# Fitting a nanobody to an Enterococcus WYL domain protein

Our target was a WYL domain-containing protein from Enterococcus, and the site was a largely helical surface toward the end of the chain shown here.

Target sequence: MIATQQKEYRNIPFKVRLSDKGKEHFLKNKFPNMRLTVTDNDSFILGEFNNNELPFLTNYFLGFGEHVEILEPKILRQEYMMLIEKLLSRYKE

Starting nanobody: QVQLVESGGALVQPGGSLRLSCAASGFTSDDYLARWYRQAPGKEREWVAGMQSLTGSTSYEDSVKGRFTISRDDARNTVYLQMNSLKPEDTAVYYCNVYDDEEYWGQGTQVTVSS

A model of the two together, with the target as the first chain:
């Protein structure tokens, strides 16, 4: 498959879960197009992204450490998993 | 039932090339993470390469970057690993892995790099 045939996706909705520390981190370093929703037990960020923003978004959430969980969409979760696997591979051996 | 079958493993001299194939059957998703792992005798299995099917994003373990390329052919439901400039340390059983809400593994194919 030649990369020039890849689909471009825009305004893809995303949802991530935050711990209390994740919420504190978000409030100090948020972007205007991200919306925080707080319930009794959980905090969430809702937003949208374009396909070409995946590297930026995965690195942004990496800065939350263990205080974030990407829930949707599948492509964001899987790009994040691939980033984590790459990073982990540098510490195995 | 999903099955992954790797092929293309062989004995090859240092500096040579091989292409591994991972044919999927019973798998119909077009939004998945394809990965290759390898395991040398007496060692833990290690991640080698990954690719997201929709975006085409790829990532590689440092020692194979620039030498190995992961790719796919949707018409044949097959994932590939092109391995160039092979070194003795690339000797291992190579496993195909596909992740799509569930994780699937192949049985492996042996690659041996030796003069």
């Amino acid at each position: 498959m030649i990369a020039t045939q890849q689909k471009e996706y825009r305004n893809i909705p995303f949802k991530v879960r935050l711990s209390d520390k994740g919420k504190e981190h978000f409030l100090k370093n948020k972007f205007p197009n991200m919306r925080l929703t707080v319930t009794d037990n959980d905090s969430f960020i809702l937003g949208e992204f374009n396909n070409n923003e995946l590297p930026f978004l995965t690195n942004y959430f990496l800065g939350f450490g263990e205080h974030v969980e990407i829930l949707e969409p599948k492509i964001l979760r899987q790009e994040y998993m691939m980033l984590i696997e790459k990073l982990l591979s540098r510490y195995k051996e | 039932q999903v099955q992954l079958v790797e092929s293309g493993g062989a004995l090859v001299q240092p500096g040579g090339s091989l292409r591994l194939s991972c044919a999927a059957s019973g798998f119909t998703s077009d939004d998945y993470l394809a990965r290759w792992y390898r395991q040398a005798p007496g060692k833990e299995r290690e991640w080698v390469a990954g690719m997201q099917s929709l975006t085409g994003s790829t990532s590689y373990e440092d020692s194979v970057k620039g030498r190995f390329t992961i790719s796919r052919d949707d018409a044949r439901n097959t994932v590939y690993l092109q391995m160039n400039s092979l070194k003795p340390e690339d000797t291992a059983v190579y496993y195909c892995n596909v992740y799509d809400d569930e994780e699937y593994w192949g049985q492996g194919t042996q690659v041996t790099v030796s003069s």

Residues are numbered sequentially along each chain, without an antibody numbering scheme. All structures and effects here were computed, so take them as plausible predictions that no experiment has checked.

On the target, Ile75, Met81 and Met82 offered hydrophobic surface among the polar Lys74, Gln78, Glu79, Glu85 and Lys86. The nanobody's three binding loops, CDR1, CDR2 and CDR3, covered much of this stretch, while its framework met the end from target Glu85 to Arg90. A script chose substitutions in the binder, always applying them to the running best.

## 1. Gly56 to Asn

We began in CDR2 with Gly56 to Asn, at a position that only grazed target Gln6. With this substitution, the binder was predicted to grip the target about as well as before.

The asparagine brushed target Thr4 instead, and binder Tyr99 picked up contact with target Gln78. Position 56 probably lay too near the edge for an amide to help. We kept the starting design.

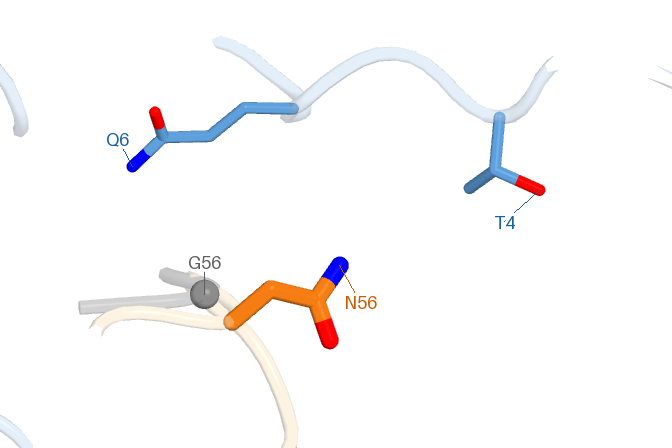
Gly56 to Asn near target Thr4 and Gln6, with the old residue in gray, the new one in orange and target residues in blue. The close-ups each come from a single predicted structure, whose polar contacts are dashed; the text follows the consensus of the predictions, so the two can differ.

## 2. Leu33 to Met and Tyr99 to Phe

Next came Leu33 to Met in CDR1 with Tyr99 to Phe in CDR3. The leucine had rested against target Gln78, Met81 and Met82, and the tyrosine against target Met81. The computed verdict was strongly detrimental.

No reliable bound arrangement emerged, leaving no contacts to interpret. Methionine is more flexible than leucine, and phenylalanine lacks tyrosine's hydroxyl; either difference could have mattered. Both were dropped.

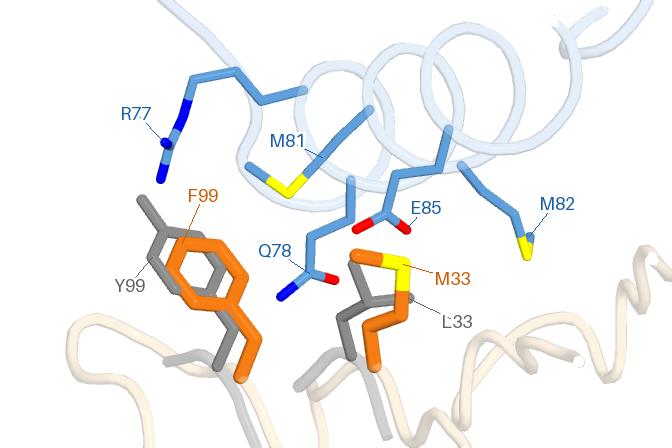
Leu33 to Met and Tyr99 to Phe, with target Arg77, Gln78, Met81 and Met82.

## 3. Thr55 to Ser

Thr55 to Ser trimmed a CDR2 residue that touched target Ile75 and hydrogen-bonded to target Glu79. The predicted affinity rose, making this the running best.

Serine kept the hydrogen bond, although both it and binder Leu54 lost their packing against target Ile75. The contacts alone did not explain the gain. Perhaps the hydroxyl settled more easily without a neighbouring methyl group.

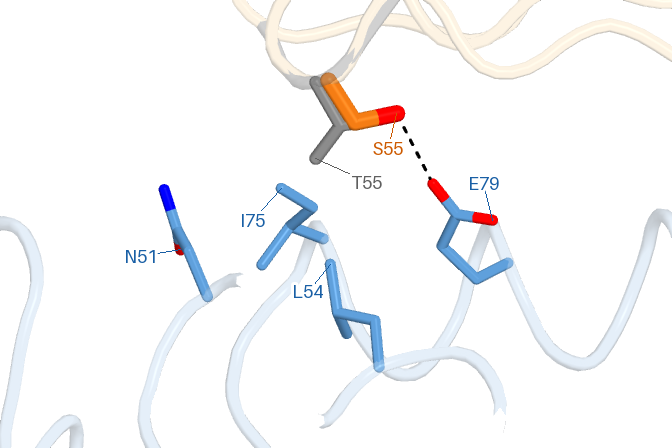
Thr55 to Ser beside target Ile75 and Glu79.

## 4. Gly50 to Leu

Gly50 to Leu added bulk in CDR2, where the glycine had only skimmed target Met82. What this did to modelled binding was reduce it sharply.

The variant could not be placed on the target with confidence. Plausibly there was no room for leucine so close to the helix. Glycine stayed.

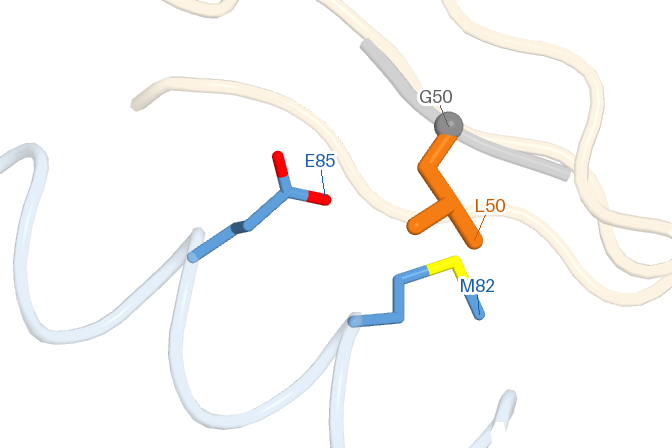
Gly50 to Leu, overlaid on the earlier design's pose, with target Met82 and Glu85.

## 5. Tyr99 to Gly

Tyr99 to Gly removed a CDR3 ring that lay against target Gln78 and Met81. The substitution yielded a much looser predicted binder.

Its position on the target was uncertain. Losing the ring's broad surface, while making the loop more flexible, was a likely cause. We retained tyrosine.

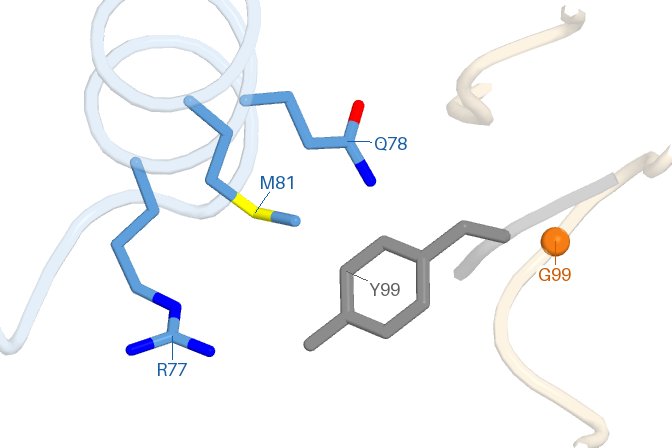
Tyr99 to Gly, overlaid on the earlier design's pose, with target Arg77, Gln78 and Met81.

## 6. Leu33 to Val

Leu33 to Val shortened a CDR1 side chain that, in the running best, contacted target Gln78 and Met82. Set against that design, the variant was a weaker binder in the prediction.

Valine reached both residues and target Met81 too. Binder Arg35 also met that methionine, and binder Asp31 gained a backbone hydrogen bond to target Lys74, but binder Ser59 left target Met82. Extra contacts need not mean a better fit: valine probably filled the space less snugly. Leucine remained.

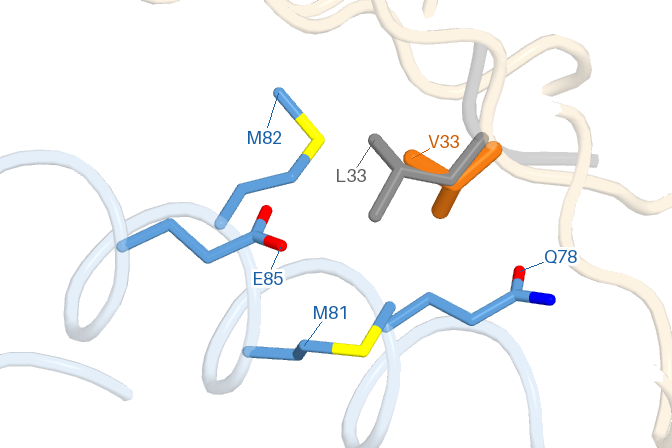
Leu33 to Val among target Gln78, Met81, Met82 and Glu85.

## 7. Gln52 to Lys

Gln52 to Lys put a positive charge in CDR2, where glutamine had touched target Ile75 and Glu79 and hydrogen-bonded to target Gln78. With lysine, the binder was expected to grip far worse.

Lysine formed a salt bridge with target Glu79 and lay along target Gln78 and Met82. However, binder Ser55 and Ser57 both lost their hydrogen bonds to that glutamate. The long side chain apparently disrupted a network worth more than the salt bridge and the contacts gained elsewhere. We discarded it.

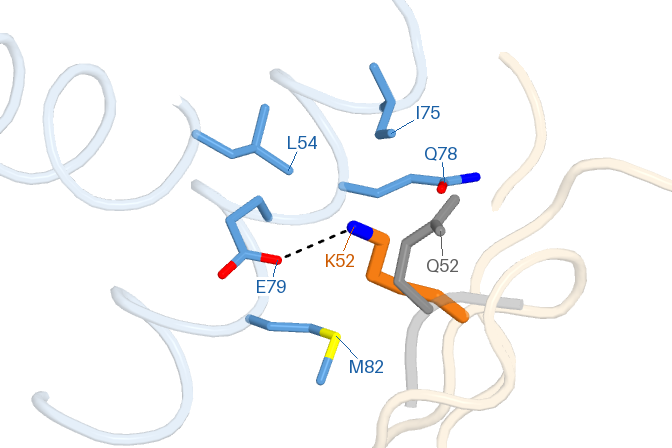
Gln52 to Lys with target Ile75, Gln78, Glu79 and Met82.

## 8. Leu33 to Ser and Met51 to Trp

This design combined Leu33 to Ser with Met51 to Trp. The CDR1 leucine had sat against target Gln78 and Met82, while the CDR2 methionine scarcely reached the latter. The predicted verdict was heavily detrimental.

There was no trustworthy complex to inspect. Lost hydrophobic packing, crowding by tryptophan, or both could have been responsible. Neither substitution went forward.

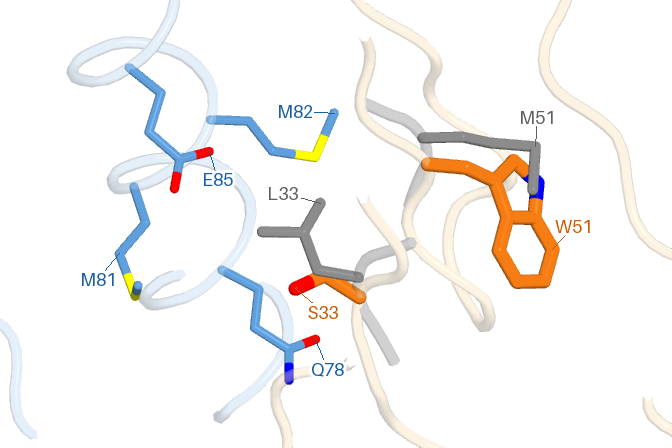
Leu33 to Ser and Met51 to Trp, with target Gln78, Met81, Met82 and Glu85.

## 9. Asp30 to Ser and Gln52 to Asn

Here Asp30 to Ser accompanied Gln52 to Asn. The CDR1 aspartate had no lasting target contact; the glutamine met target Ile75, Gln78 and Glu79. Computed affinity rose, and both substitutions entered the running best.

Ser30 likewise found no steady partner. Asn52 hydrogen-bonded to target Gln78, Glu79 and the backbone of Ile75. Binder Leu54 and Ser55 settled onto target Ile75, with the leucine also reaching target Lys74, which lost its contacts with binder Asp31 and Asp101. The shorter amide may have drawn CDR2 closer, although the paired design left the credit unresolved.

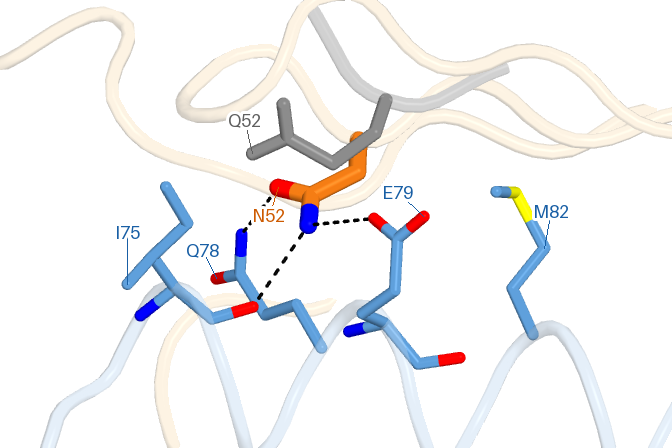
Gln52 to Asn with target Ile75, Gln78, Glu79 and Met82.

## 10. Gly56 to Tyr and Ser57 to Tyr

Gly56 to Tyr and Ser57 to Tyr placed adjacent rings in CDR2. The glycine had lacked a steady partner, while the serine hydrogen-bonded to target Glu79. Their effect on predicted binding was to reduce it greatly.

Tyr56 made no lasting contact. Tyr57 leaned on the target's Leu54, Pro55 and Glu79, but the hydrogen bond was gone, and binder Asn52 lost its bonds to target Ile75 and Gln78. The added bulk seemed to trade well-aligned polar contacts for less useful packing. We kept neither.

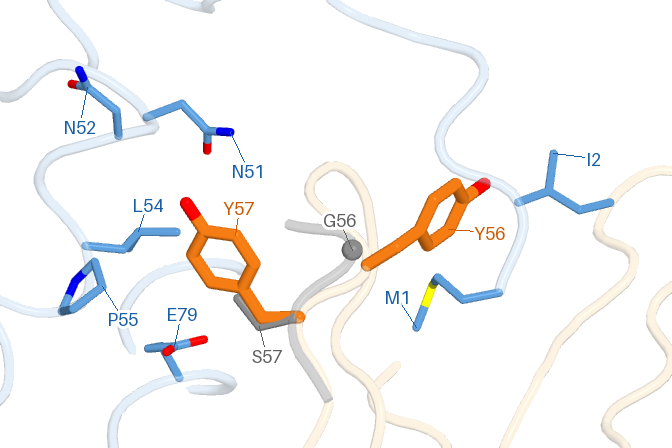
Gly56 to Tyr and Ser57 to Tyr, with the target's Leu54, Pro55 and Glu79.

## 11. Asn52 to Asp

Asn52 to Asp changed charge while nearly preserving shape. The asparagine had hydrogen-bonded to target Gln78, Glu79 and the Ile75 backbone. This yielded a far looser binder in the model.

Aspartate kept the bond to target Gln78, but it lacks the amide's donor hydrogens and brought negative charge beside target Glu79. Repulsion and lost hydrogen bonds probably acted together. Asparagine stayed.

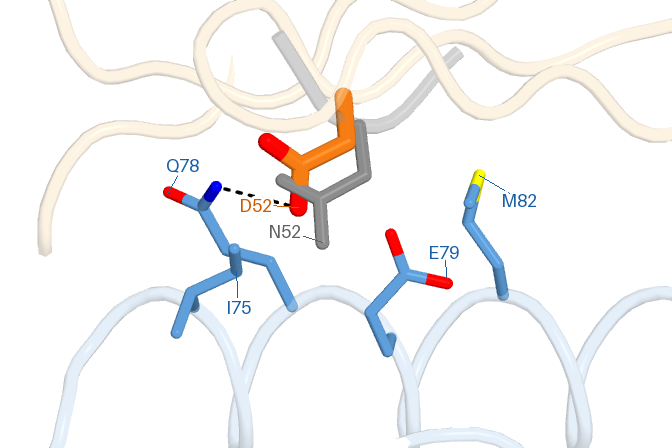
Asn52 to Asp beside target Ile75, Gln78 and Glu79.

## 12. Ser59 to Leu

Ser59 to Leu enlarged a CDR2 residue resting on target Met82. Against the running best, the variant was predicted to be an equivalent binder.

Leucine preserved that contact and extended to target Lys86. There seemed to be room here, but little reward for filling it, so we continued with serine.

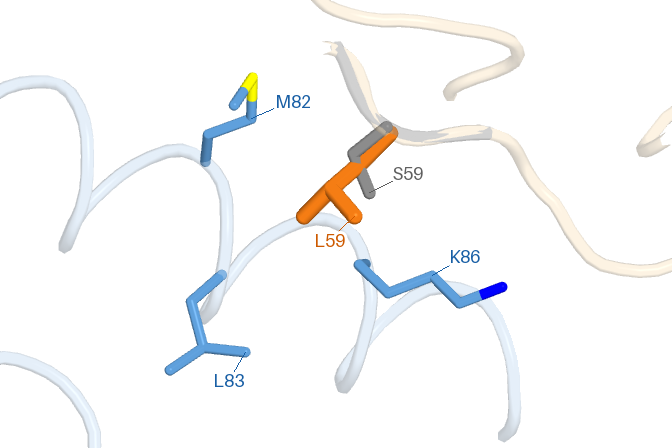
Ser59 to Leu near target Met82, Leu83 and Lys86.

## 13. Tyr99 to Val

Tyr99 to Val replaced a CDR3 residue that by now hydrogen-bonded to target Arg77 as well as covering target Met81. With valine, the modelled grip was much worse.

Valine lost both contacts and merely grazed target Gln78. The salt bridge to target Lys74 also passed from binder Asp100 to Asp101. A short hydrophobic side chain probably could not span the gap that tyrosine filled. It was rejected.

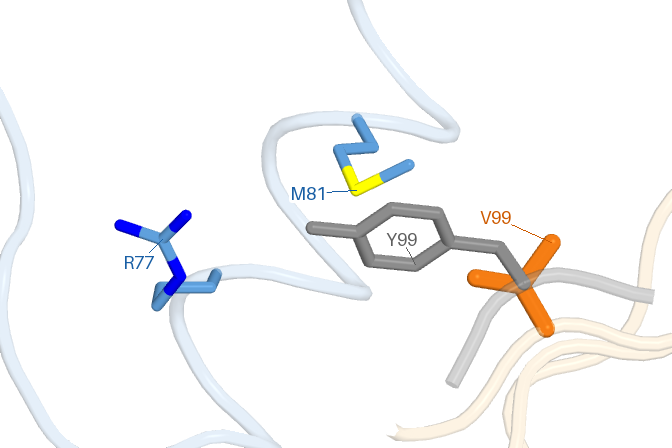
Tyr99 to Val with target Arg77 and Met81.

## 14. Leu33 to Ala and Tyr99 to Trp

Leu33 to Ala and Tyr99 to Trp shrank one partner of target Met81 and enlarged another. The leucine had also touched target Gln78 and Met82, and the tyrosine had bonded to target Arg77. The modelled verdict was severely detrimental.

No dependable binding geometry appeared, so the cause stayed open. Alanine may have left a hollow, or tryptophan may have fitted poorly. Both were set aside.

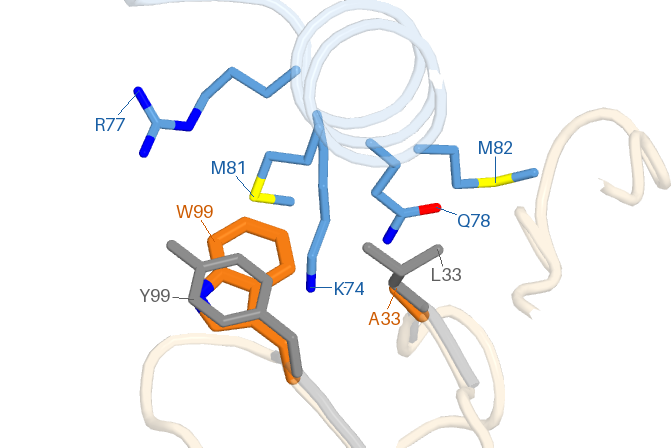
Leu33 to Ala and Tyr99 to Trp, with target Arg77, Gln78, Met81 and Met82.

## 15. Leu33 to Asn

Leu33 to Asn put a polar group of similar size where leucine met target Gln78, Met81 and Met82. Predicted affinity fell steeply.

Asparagine hydrogen-bonded to target Gln78, including its backbone, but abandoned both methionines. Binder Tyr37 also lost its bond to target Glu85, and binder Ser59 its contact with target Met82. New hydrogen bonds apparently could not repay the lost hydrophobic packing. We kept leucine.

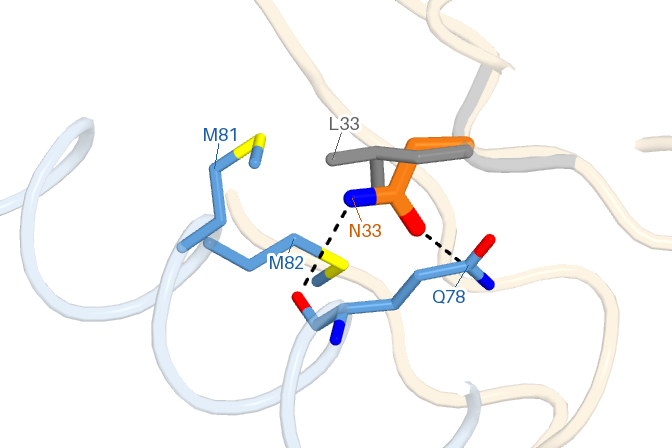
Leu33 to Asn among target Gln78, Met81 and Met82.

## 16. Asp31 to Gly

Asp31 to Gly removed a CDR1 side chain that now only brushed target Lys74 and Gln78. What this did to computed binding was improve it, giving a new running best.

The backbone of Gly31 hydrogen-bonded to target Lys74. Binder Ser30 bonded to that lysine too, and binder Tyr32 made a backbone hydrogen bond to target Gln78, although binder Glu44 lost a salt bridge with target Lys92. Glycine's freedom probably let the loop nestle against the helix.

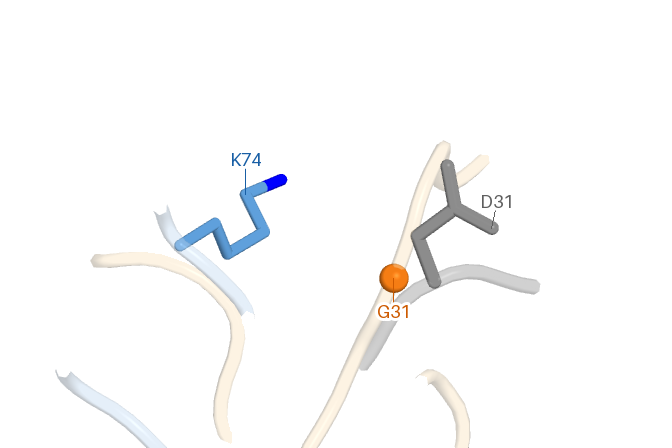
Asp31 to Gly beside target Lys74.

## 17. Leu54 to Val

Leu54 to Val shortened a CDR2 side chain lying across target Lys74 and Ile75. The substitution was predicted to yield a much looser binder.

Valine reached only target Ile75, and the nanobody shifted. Binder Ser30 lost its bond to target Lys74, while binder Tyr32 and Asn52 lost theirs to target Gln78. A regained salt bridge from binder Asp101 to target Lys74 evidently did not compensate. Leucine's reach may have steadied both loops, and it stayed.

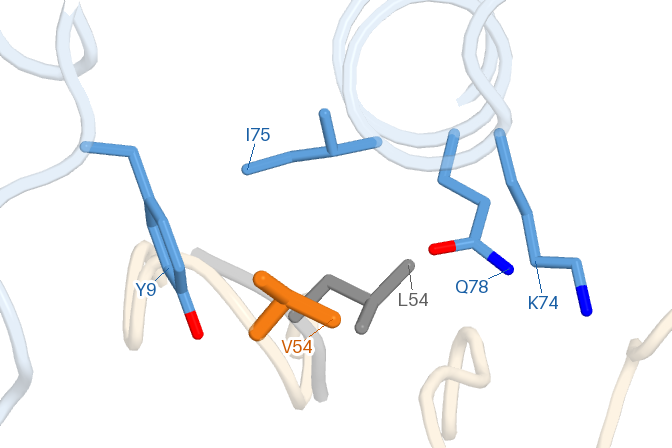
Leu54 to Val with target Tyr9, Lys74, Ile75 and Gln78.

## What this target wants from a binder

The best overall was design 16, carrying Asp30 to Ser, Asp31 to Gly, Gln52 to Asn and Thr55 to Ser. It was predicted to bind far better than the starting nanobody, with a confidently modelled interface.

Final sequence: QVQLVESGGALVQPGGSLRLSCAASGFTSSGYLARWYRQAPGKEREWVAGMNSLSGSTSYEDSVKGRFTISRDDARNTVYLQMNSLKPEDTAVYYCNVYDDEEYWGQGTQVTVSS

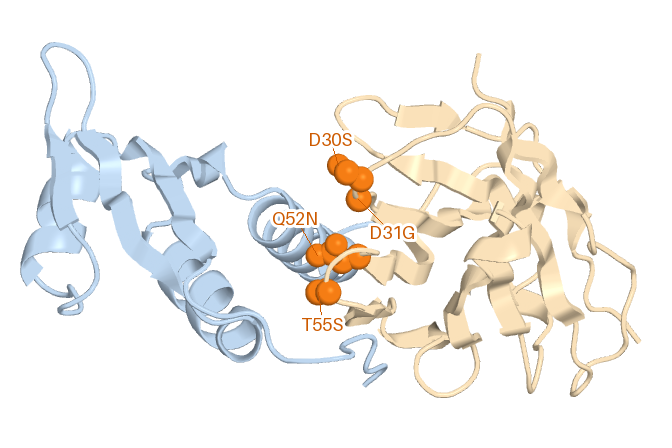
The whole final complex, with the target pale blue, the binder pale orange and side chains that differ from the start as orange spheres.

So what should we take away? First, the predictions favored hydrophobic side chains with the reach to fit: binder Leu33 over target Met81 and Met82, binder Tyr99 on target Met81, and binder Leu54 across target Lys74 and Ile75. Valine fell short at each position.

Second, they favored compact, neutral hydrogen-bond donors around target Glu79, supplied by binder Asn52, Ser55 and Ser57. Near target Lys74, they preferred glycine at binder position 31, with the CDR1 backbone and Ser30 providing hydrogen bonds.

Third, the modelled interface retained binder Arg35, Tyr37 and Trp47 around target Glu85, binder Tyr60 and Asp62 at target Lys86, and binder Asp100 at target Lys74. These were never varied, so their importance was inferred from contacts alone. Binder position 59 accepted either serine or leucine.

Finally, the predictions argued against lysine or aspartate at binder position 52, a polar residue at 33, bulk at 50, and paired tyrosines at 56 and 57. They favored keeping the target's methionines covered while small loop residues brought hydrogen bonds close to the helix.